Side-chain substitutions in a minibinder against a HAD family hydrolase

This site on a HAD family hydrolase from Alphaproteobacteria mixes aromatic and aliphatic side chains with charged groups and loop backbone. A binder has to cover the nonpolar surface while compensating any polar group that it strips of water.

The target sequence is: MSDDPETARQIEELAADDRPLLVLDVDDVVLEFIRPFPHFLKARGYGLTLASFRLTGNIAETASGRLIEQPEVTALLGDFFDAQADWQSITDGAAEALTGLGDRAEIILLTAMPHRHRAVRRAHLDALGLAYPLLTTEMAKGPAVAKLRGKSGRPVVFVDDQPANLASVRDSVADANLFHLMADNSLRTFLPSVPDDVIVVQDWHEAAPKIAGALGF

The starting minibinder, 64 residues long, is: MTKYQRYFQLSIAVKFALIFLKEDPEAIDKFDVSEDDEEFSEDFGGMTAEEYLENMKEILKELQ

All structures and outcomes here are computed predictions, and none has been tested by experiment. Each mutant carries one substitution in the current lead, the best binder design so far, and is compared with it.

The first mutant has glutamine in place of Phe20, a helix 1 residue that rests on the target's Leu50. Computed binding goes up, and this becomes the current lead. Gln20 touches target Thr49 and Leu50 and hydrogen bonds to the Leu50 backbone. The amide probably helps by giving that loop a polar partner, which a phenyl ring cannot supply.

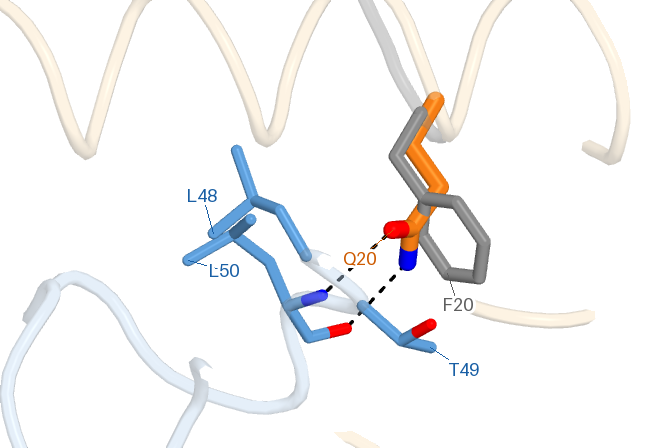
Glutamine (orange) in place of Phe20 (gray), with target Leu48, Thr49 and Leu50 in blue. The close-ups each come from a single predicted structure, whose polar contacts are dashed; the text counts only contacts that most of the models share.

Next comes phenylalanine in place of Ala13, whose methyl group on helix 1 meets target Phe53, Arg54 and Leu55. Predicted affinity is far lower, so alanine stays. The ring reaches target Leu55, Asn58, Ile59 and Val73 but gives up Phe53 and Arg54, suggesting that it is too bulky to let this loop settle against the helix.

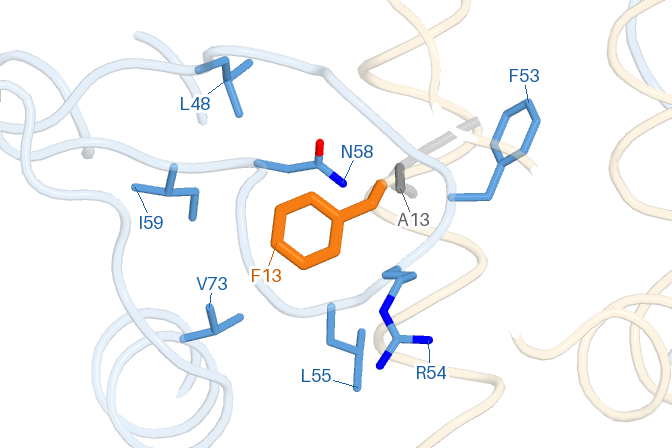
Phenylalanine in place of Ala13, with target Phe53, Arg54, Leu55, Asn58, Ile59 and Val73.

In helix 3, tyrosine goes in place of Asp43, which only grazes target Pro163 and Ala164. The mutant outperforms the current lead in silico and replaces it. Tyr43 hydrogen bonds to target Gln162 and lies against Ala164, so its greater reach likely makes use of surface that aspartate leaves open.

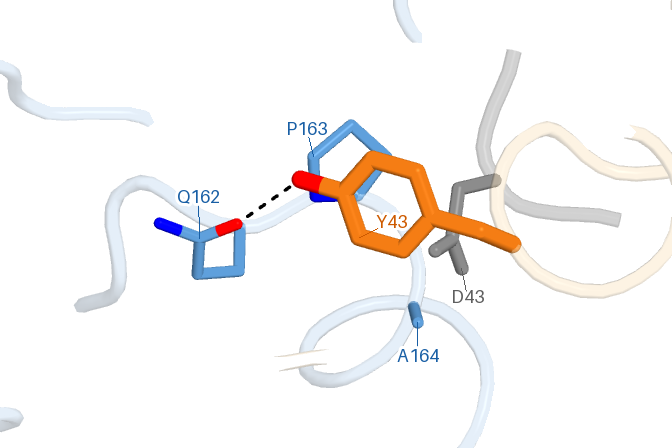
Tyrosine in place of Asp43, with target Gln162, Pro163 and Ala164.

Leucine in place of Asp36 alters a loop residue that forms a salt bridge with target Arg54. Computed binding is about the same, and aspartate is retained. Leu36 lies against target Phe53 and Arg54, perhaps trading the charge pair for nonpolar contact of similar worth.

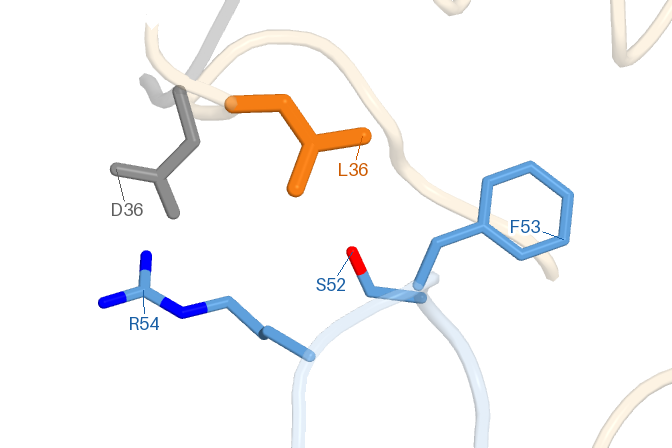
Leucine in place of Asp36, with target Ser52, Phe53 and Arg54.

Aspartate in place of Phe8 removes a helix 1 ring that touches target Phe81. Predicted affinity hardly moves, and the current lead stands. Asp8 hydrogen bonds to target Gln162 instead. Either that bond compensates or the ring contributes little.

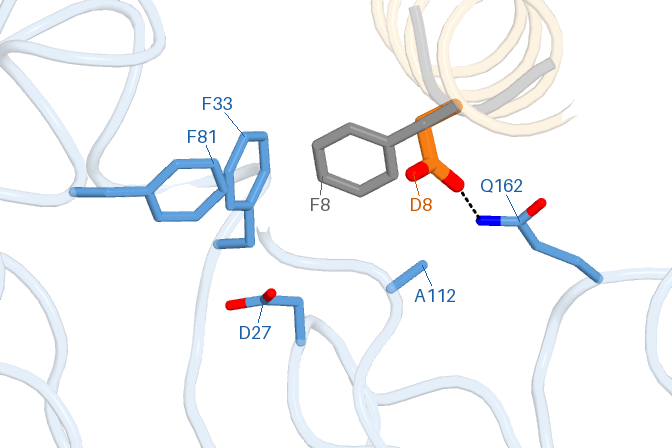
Aspartate in place of Phe8, with target Phe81 and Gln162.

Further along helix 1, tyrosine is tried in place of Lys22, which hydrogen bonds to target Ser186 and leans on Phe190. The mutant performs comparably in silico and is set aside. Tyr22 keeps the Phe190 contact without the hydrogen bond, which suggests that the bond is dispensable.

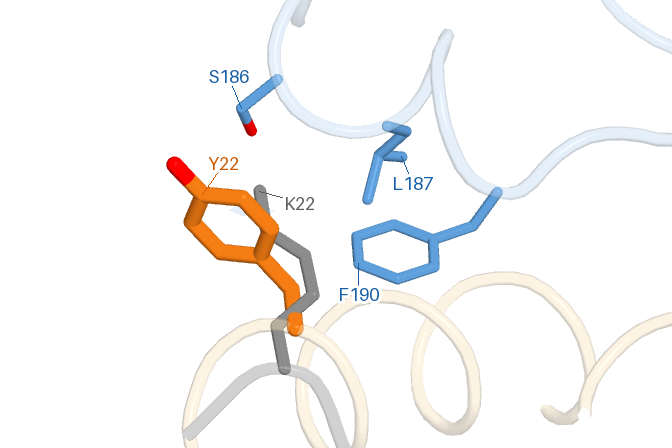
Tyrosine in place of Lys22, with target Ser186, Leu187 and Phe190.

Aspartate in place of Lys30 reverses a charge in helix 2, at the fringe of target Ala51. Computed binding holds steady, and lysine stays. Asp30 is just as peripheral, so the target probably senses little of either charge.

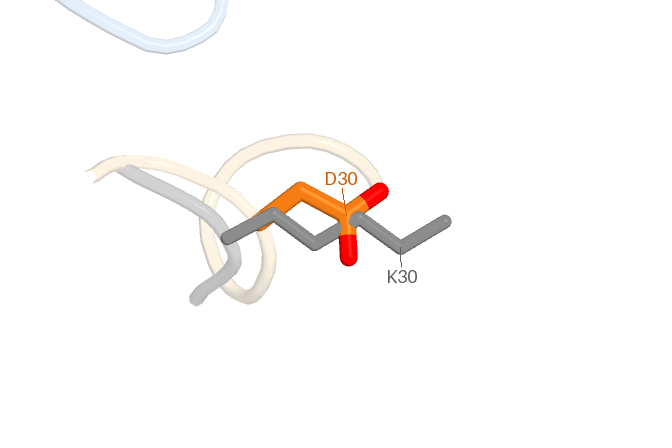
Aspartate in place of Lys30, with no target residue near enough to draw.

The next mutant has histidine in place of Gln20, which touches target Thr49 and bonds to the Leu50 backbone. It is a poorer predicted binder, and glutamine is kept. His20 still touches Leu50 but loses both Thr49 and the hydrogen bond, likely because its rigid ring cannot put a polar atom where the amide does.

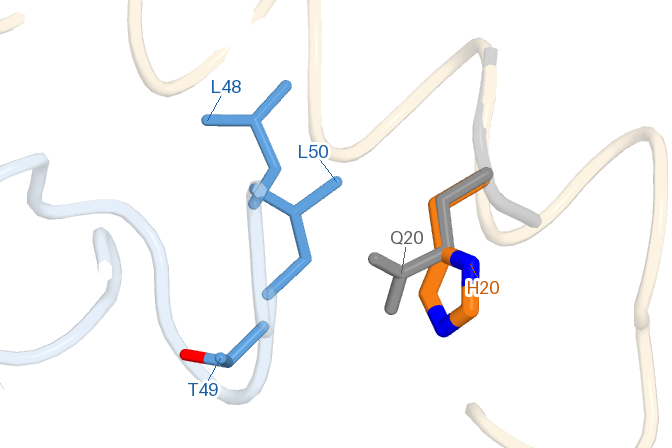
Histidine in place of Gln20, with target Leu48, Thr49 and Leu50.

Arginine in place of Phe8 brings a positive charge to the position that contacts target Phe81. Predicted affinity is essentially unchanged, and the substitution is not adopted. Arg8 touches target Ala112 and hydrogen bonds to its backbone, so this position seems able to find different partners to similar effect.

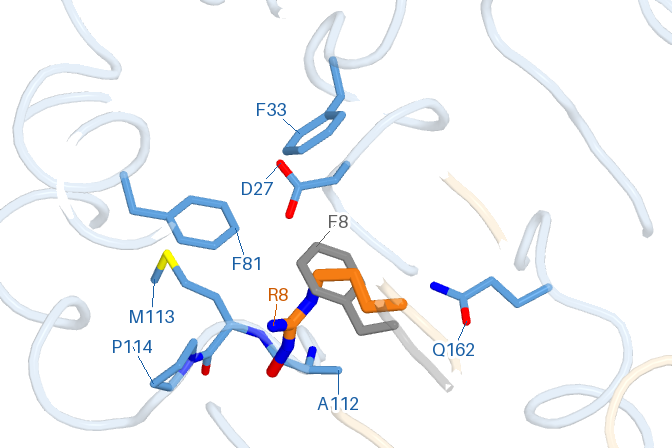
Arginine in place of Phe8, with target Phe81 and Ala112.

Leucine in place of Phe16 shrinks a helix 1 side chain lodged among target Ile34, Phe37, Pro38 and Leu48. This mutant is expected to be a stronger binder and becomes the current lead. Leu16 touches the same residues, so the contacts do not explain the gain. A smaller, branched side chain may simply fit this hydrophobic pocket with less strain.

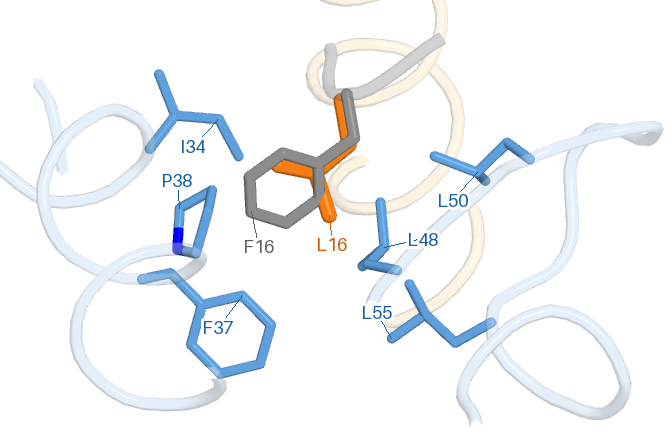
Leucine in place of Phe16, with target Ile34, Phe37, Pro38 and Leu48.

Near the start of helix 1, glutamate goes in place of Tyr4, which lies along target Glu138, Met139 and Ala140. Computed binding stays level, and tyrosine remains. Glu4 still meets Met139 and Ala140 and adds a hydrogen bond to the Ala140 backbone, possibly offsetting the missing ring.

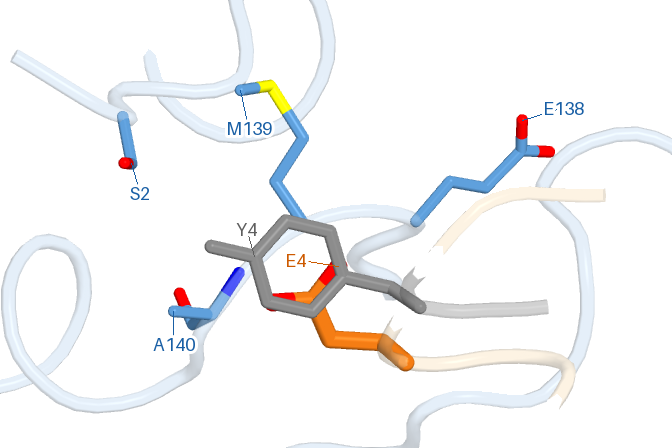
Glutamate in place of Tyr4, with target Glu138, Met139 and Ala140.

Phenylalanine in place of Tyr4 removes only the hydroxyl from the ring beside that same target loop. The mutant roughly matches the current lead in silico and is not carried forward. Phe4 keeps target Met139 and Ala140 and exchanges Glu138 for Ala164 and Ser168. Neither the hydroxyl nor the ring appears essential here.

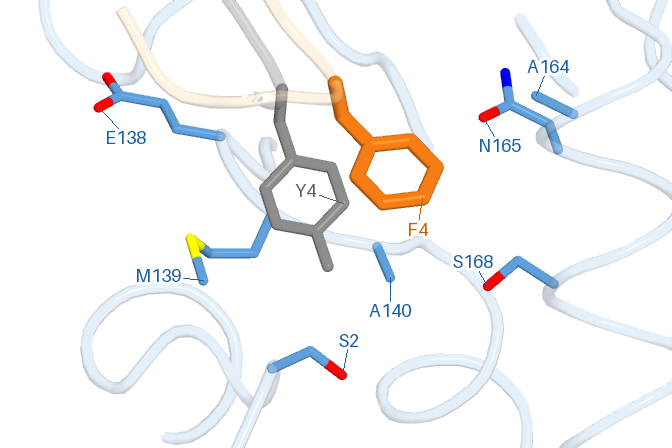
Phenylalanine in place of Tyr4, with target Glu138, Met139, Ala140, Ala164 and Ser168.

Lysine in place of Ser11 lengthens a helix 1 residue that scarcely reaches target Gln162. Predicted affinity is much as before, so serine stays. Lys11 forms a salt bridge with target Asp161, bonds to the Asp27 backbone and touches Asp28 and Gln162. The cost of desolvating these charges, along with hydrogen bonds lost by the binder's Gln9 and Lys22, may cancel the benefit.

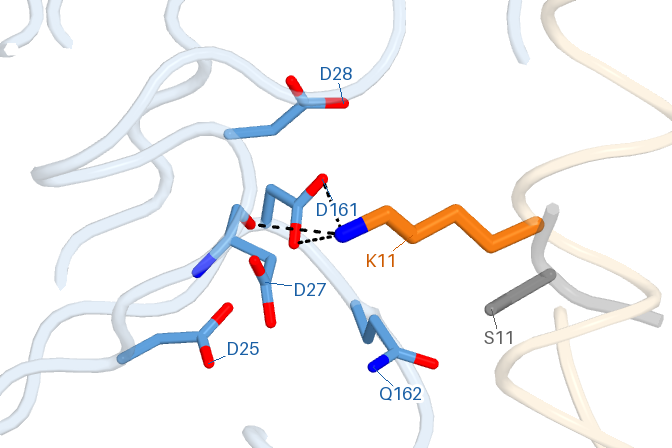
Lysine in place of Ser11, with target Asp27, Asp28, Asp161 and Gln162.

In helix 4, tryptophan is put in place of Tyr52, which touches target Phe53, Phe190 and Pro192 and bonds to the Phe190 backbone. Computed binding goes down, and tyrosine is retained. Trp52 preserves these interactions and adds target Leu191, so its own contacts do not account for the drop. The larger ring may crowd its neighbors, as the binder's Met56 loses contact with target Phe53.

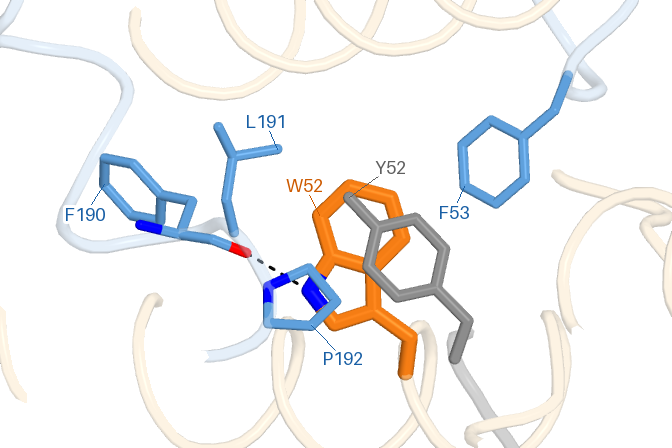
Tryptophan in place of Tyr52, with target Phe53, Phe190, Leu191 and Pro192.

Asparagine in place of Gln20 shortens the side chain that meets target Thr49 and the Leu50 backbone. The mutant underperforms in silico and is dropped. Asn20 touches only Leu50, with no hydrogen bond. Phenylalanine and histidine also lack that bond, so the position appears to need a polar group at glutamine's reach.

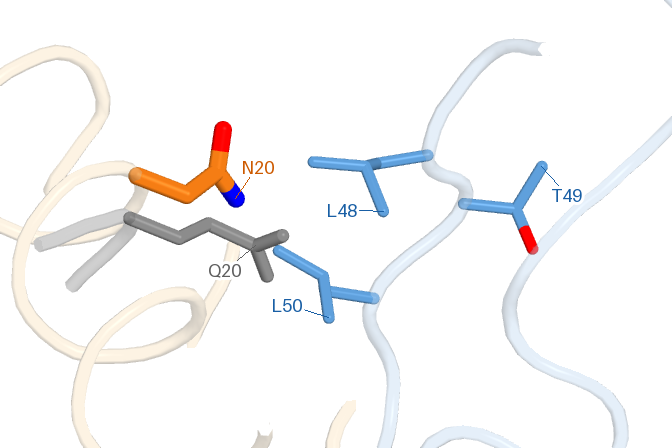
Asparagine in place of Gln20, with target Leu48, Thr49 and Leu50.

Aspartate in place of Glu35 trims a loop residue that just brushes target Arg54. There is no appreciable change in predicted affinity, and glutamate stays. Asp35 has the same charge and the same marginal contact, which probably explains the tie.

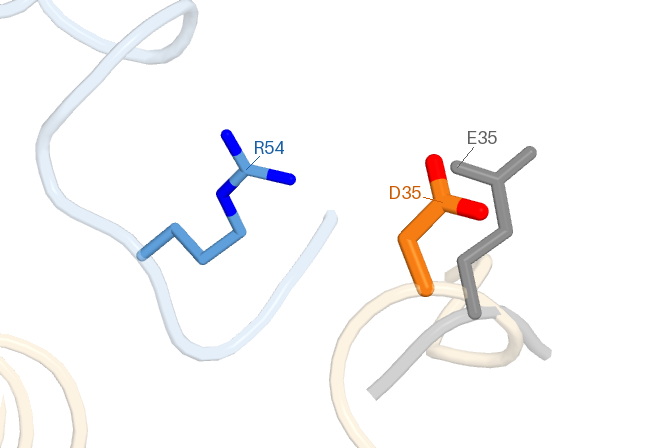
Aspartate in place of Glu35, with target Arg54.

In helix 3, leucine goes in place of Phe40, whose ring sits against target Phe53. The result is expected to be a weaker binder, so phenylalanine is kept. Leu40 still touches Phe53, but the binder's Val33 loses that contact, and the salt bridge to target Arg54 shifts from binder Asp36 to Asp37. The aromatic ring may help organize the binder around Phe53.

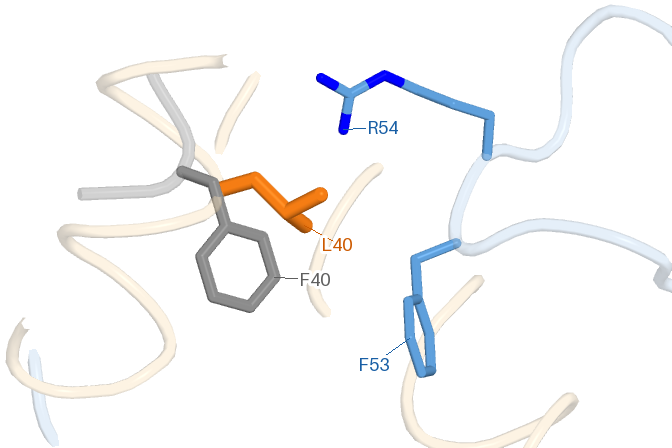
Leucine in place of Phe40, with target Phe53 and Arg54.

Lysine is tried in place of Phe8, which in the current lead touches target Phe81 and Ala112. Computed binding is little altered, and phenylalanine remains. Lys8 forms a salt bridge with target Asp27 and rests on Phe33. As with aspartate and arginine, new polar contacts seem worth about as much as the ring.

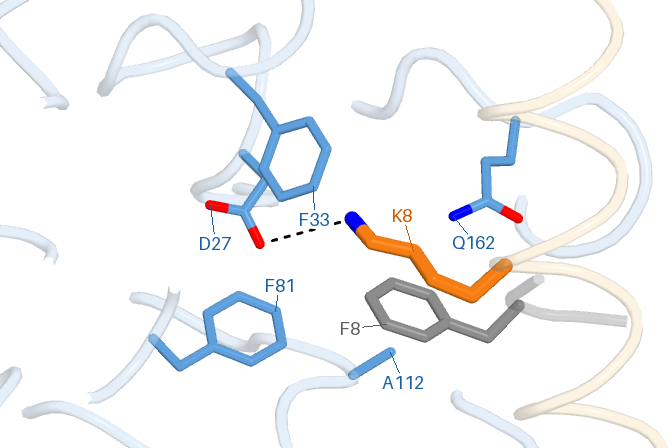
Lysine in place of Phe8, with target Asp27, Phe33, Phe81 and Ala112.

The best design overall carries leucine in place of Phe16, glutamine in place of Phe20 and tyrosine in place of Asp43. It is a far better predicted binder than the starting design, and its interface is modelled with confidence.

Its sequence is: MTKYQRYFQLSIAVKLALIQLKEDPEAIDKFDVSEDDEEFSEYFGGMTAEEYLENMKEILKELQ

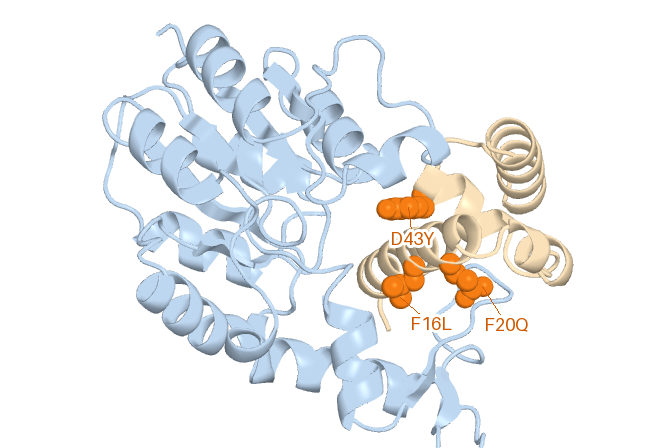
The final complex, with the target pale blue, the binder pale orange and its substituted Leu16, Gln20 and Tyr43 side chains as orange spheres.

The predictions favor a binder that covers two target rings with largely hydrophobic side chains. The binder's Phe31, Val33, Phe40 and Tyr52 gather around target Phe53, while its Leu18, Tyr52 and aliphatic helix 4 residues cover target Phe190. Binder Ile12 and Ile19 add nonpolar contact, and Lys15 pairs with target Asp28 and Asp161, although no mutant tests these three.

Along the binder, the predictions prefer a small residue at 13, leucine in the pocket at 16, glutamine reaching the target backbone at 20, phenylalanine at 40, and tyrosine at 43 and 52. Positions 4, 8, 11, 22, 30, 35 and 36 tolerate the substitutions tried without clear gain. The changes to avoid, because they lower predicted affinity, are a bulky ring at 13, tryptophan at 52, leucine at 40, and side chains at 20 that miss the backbone hydrogen bond.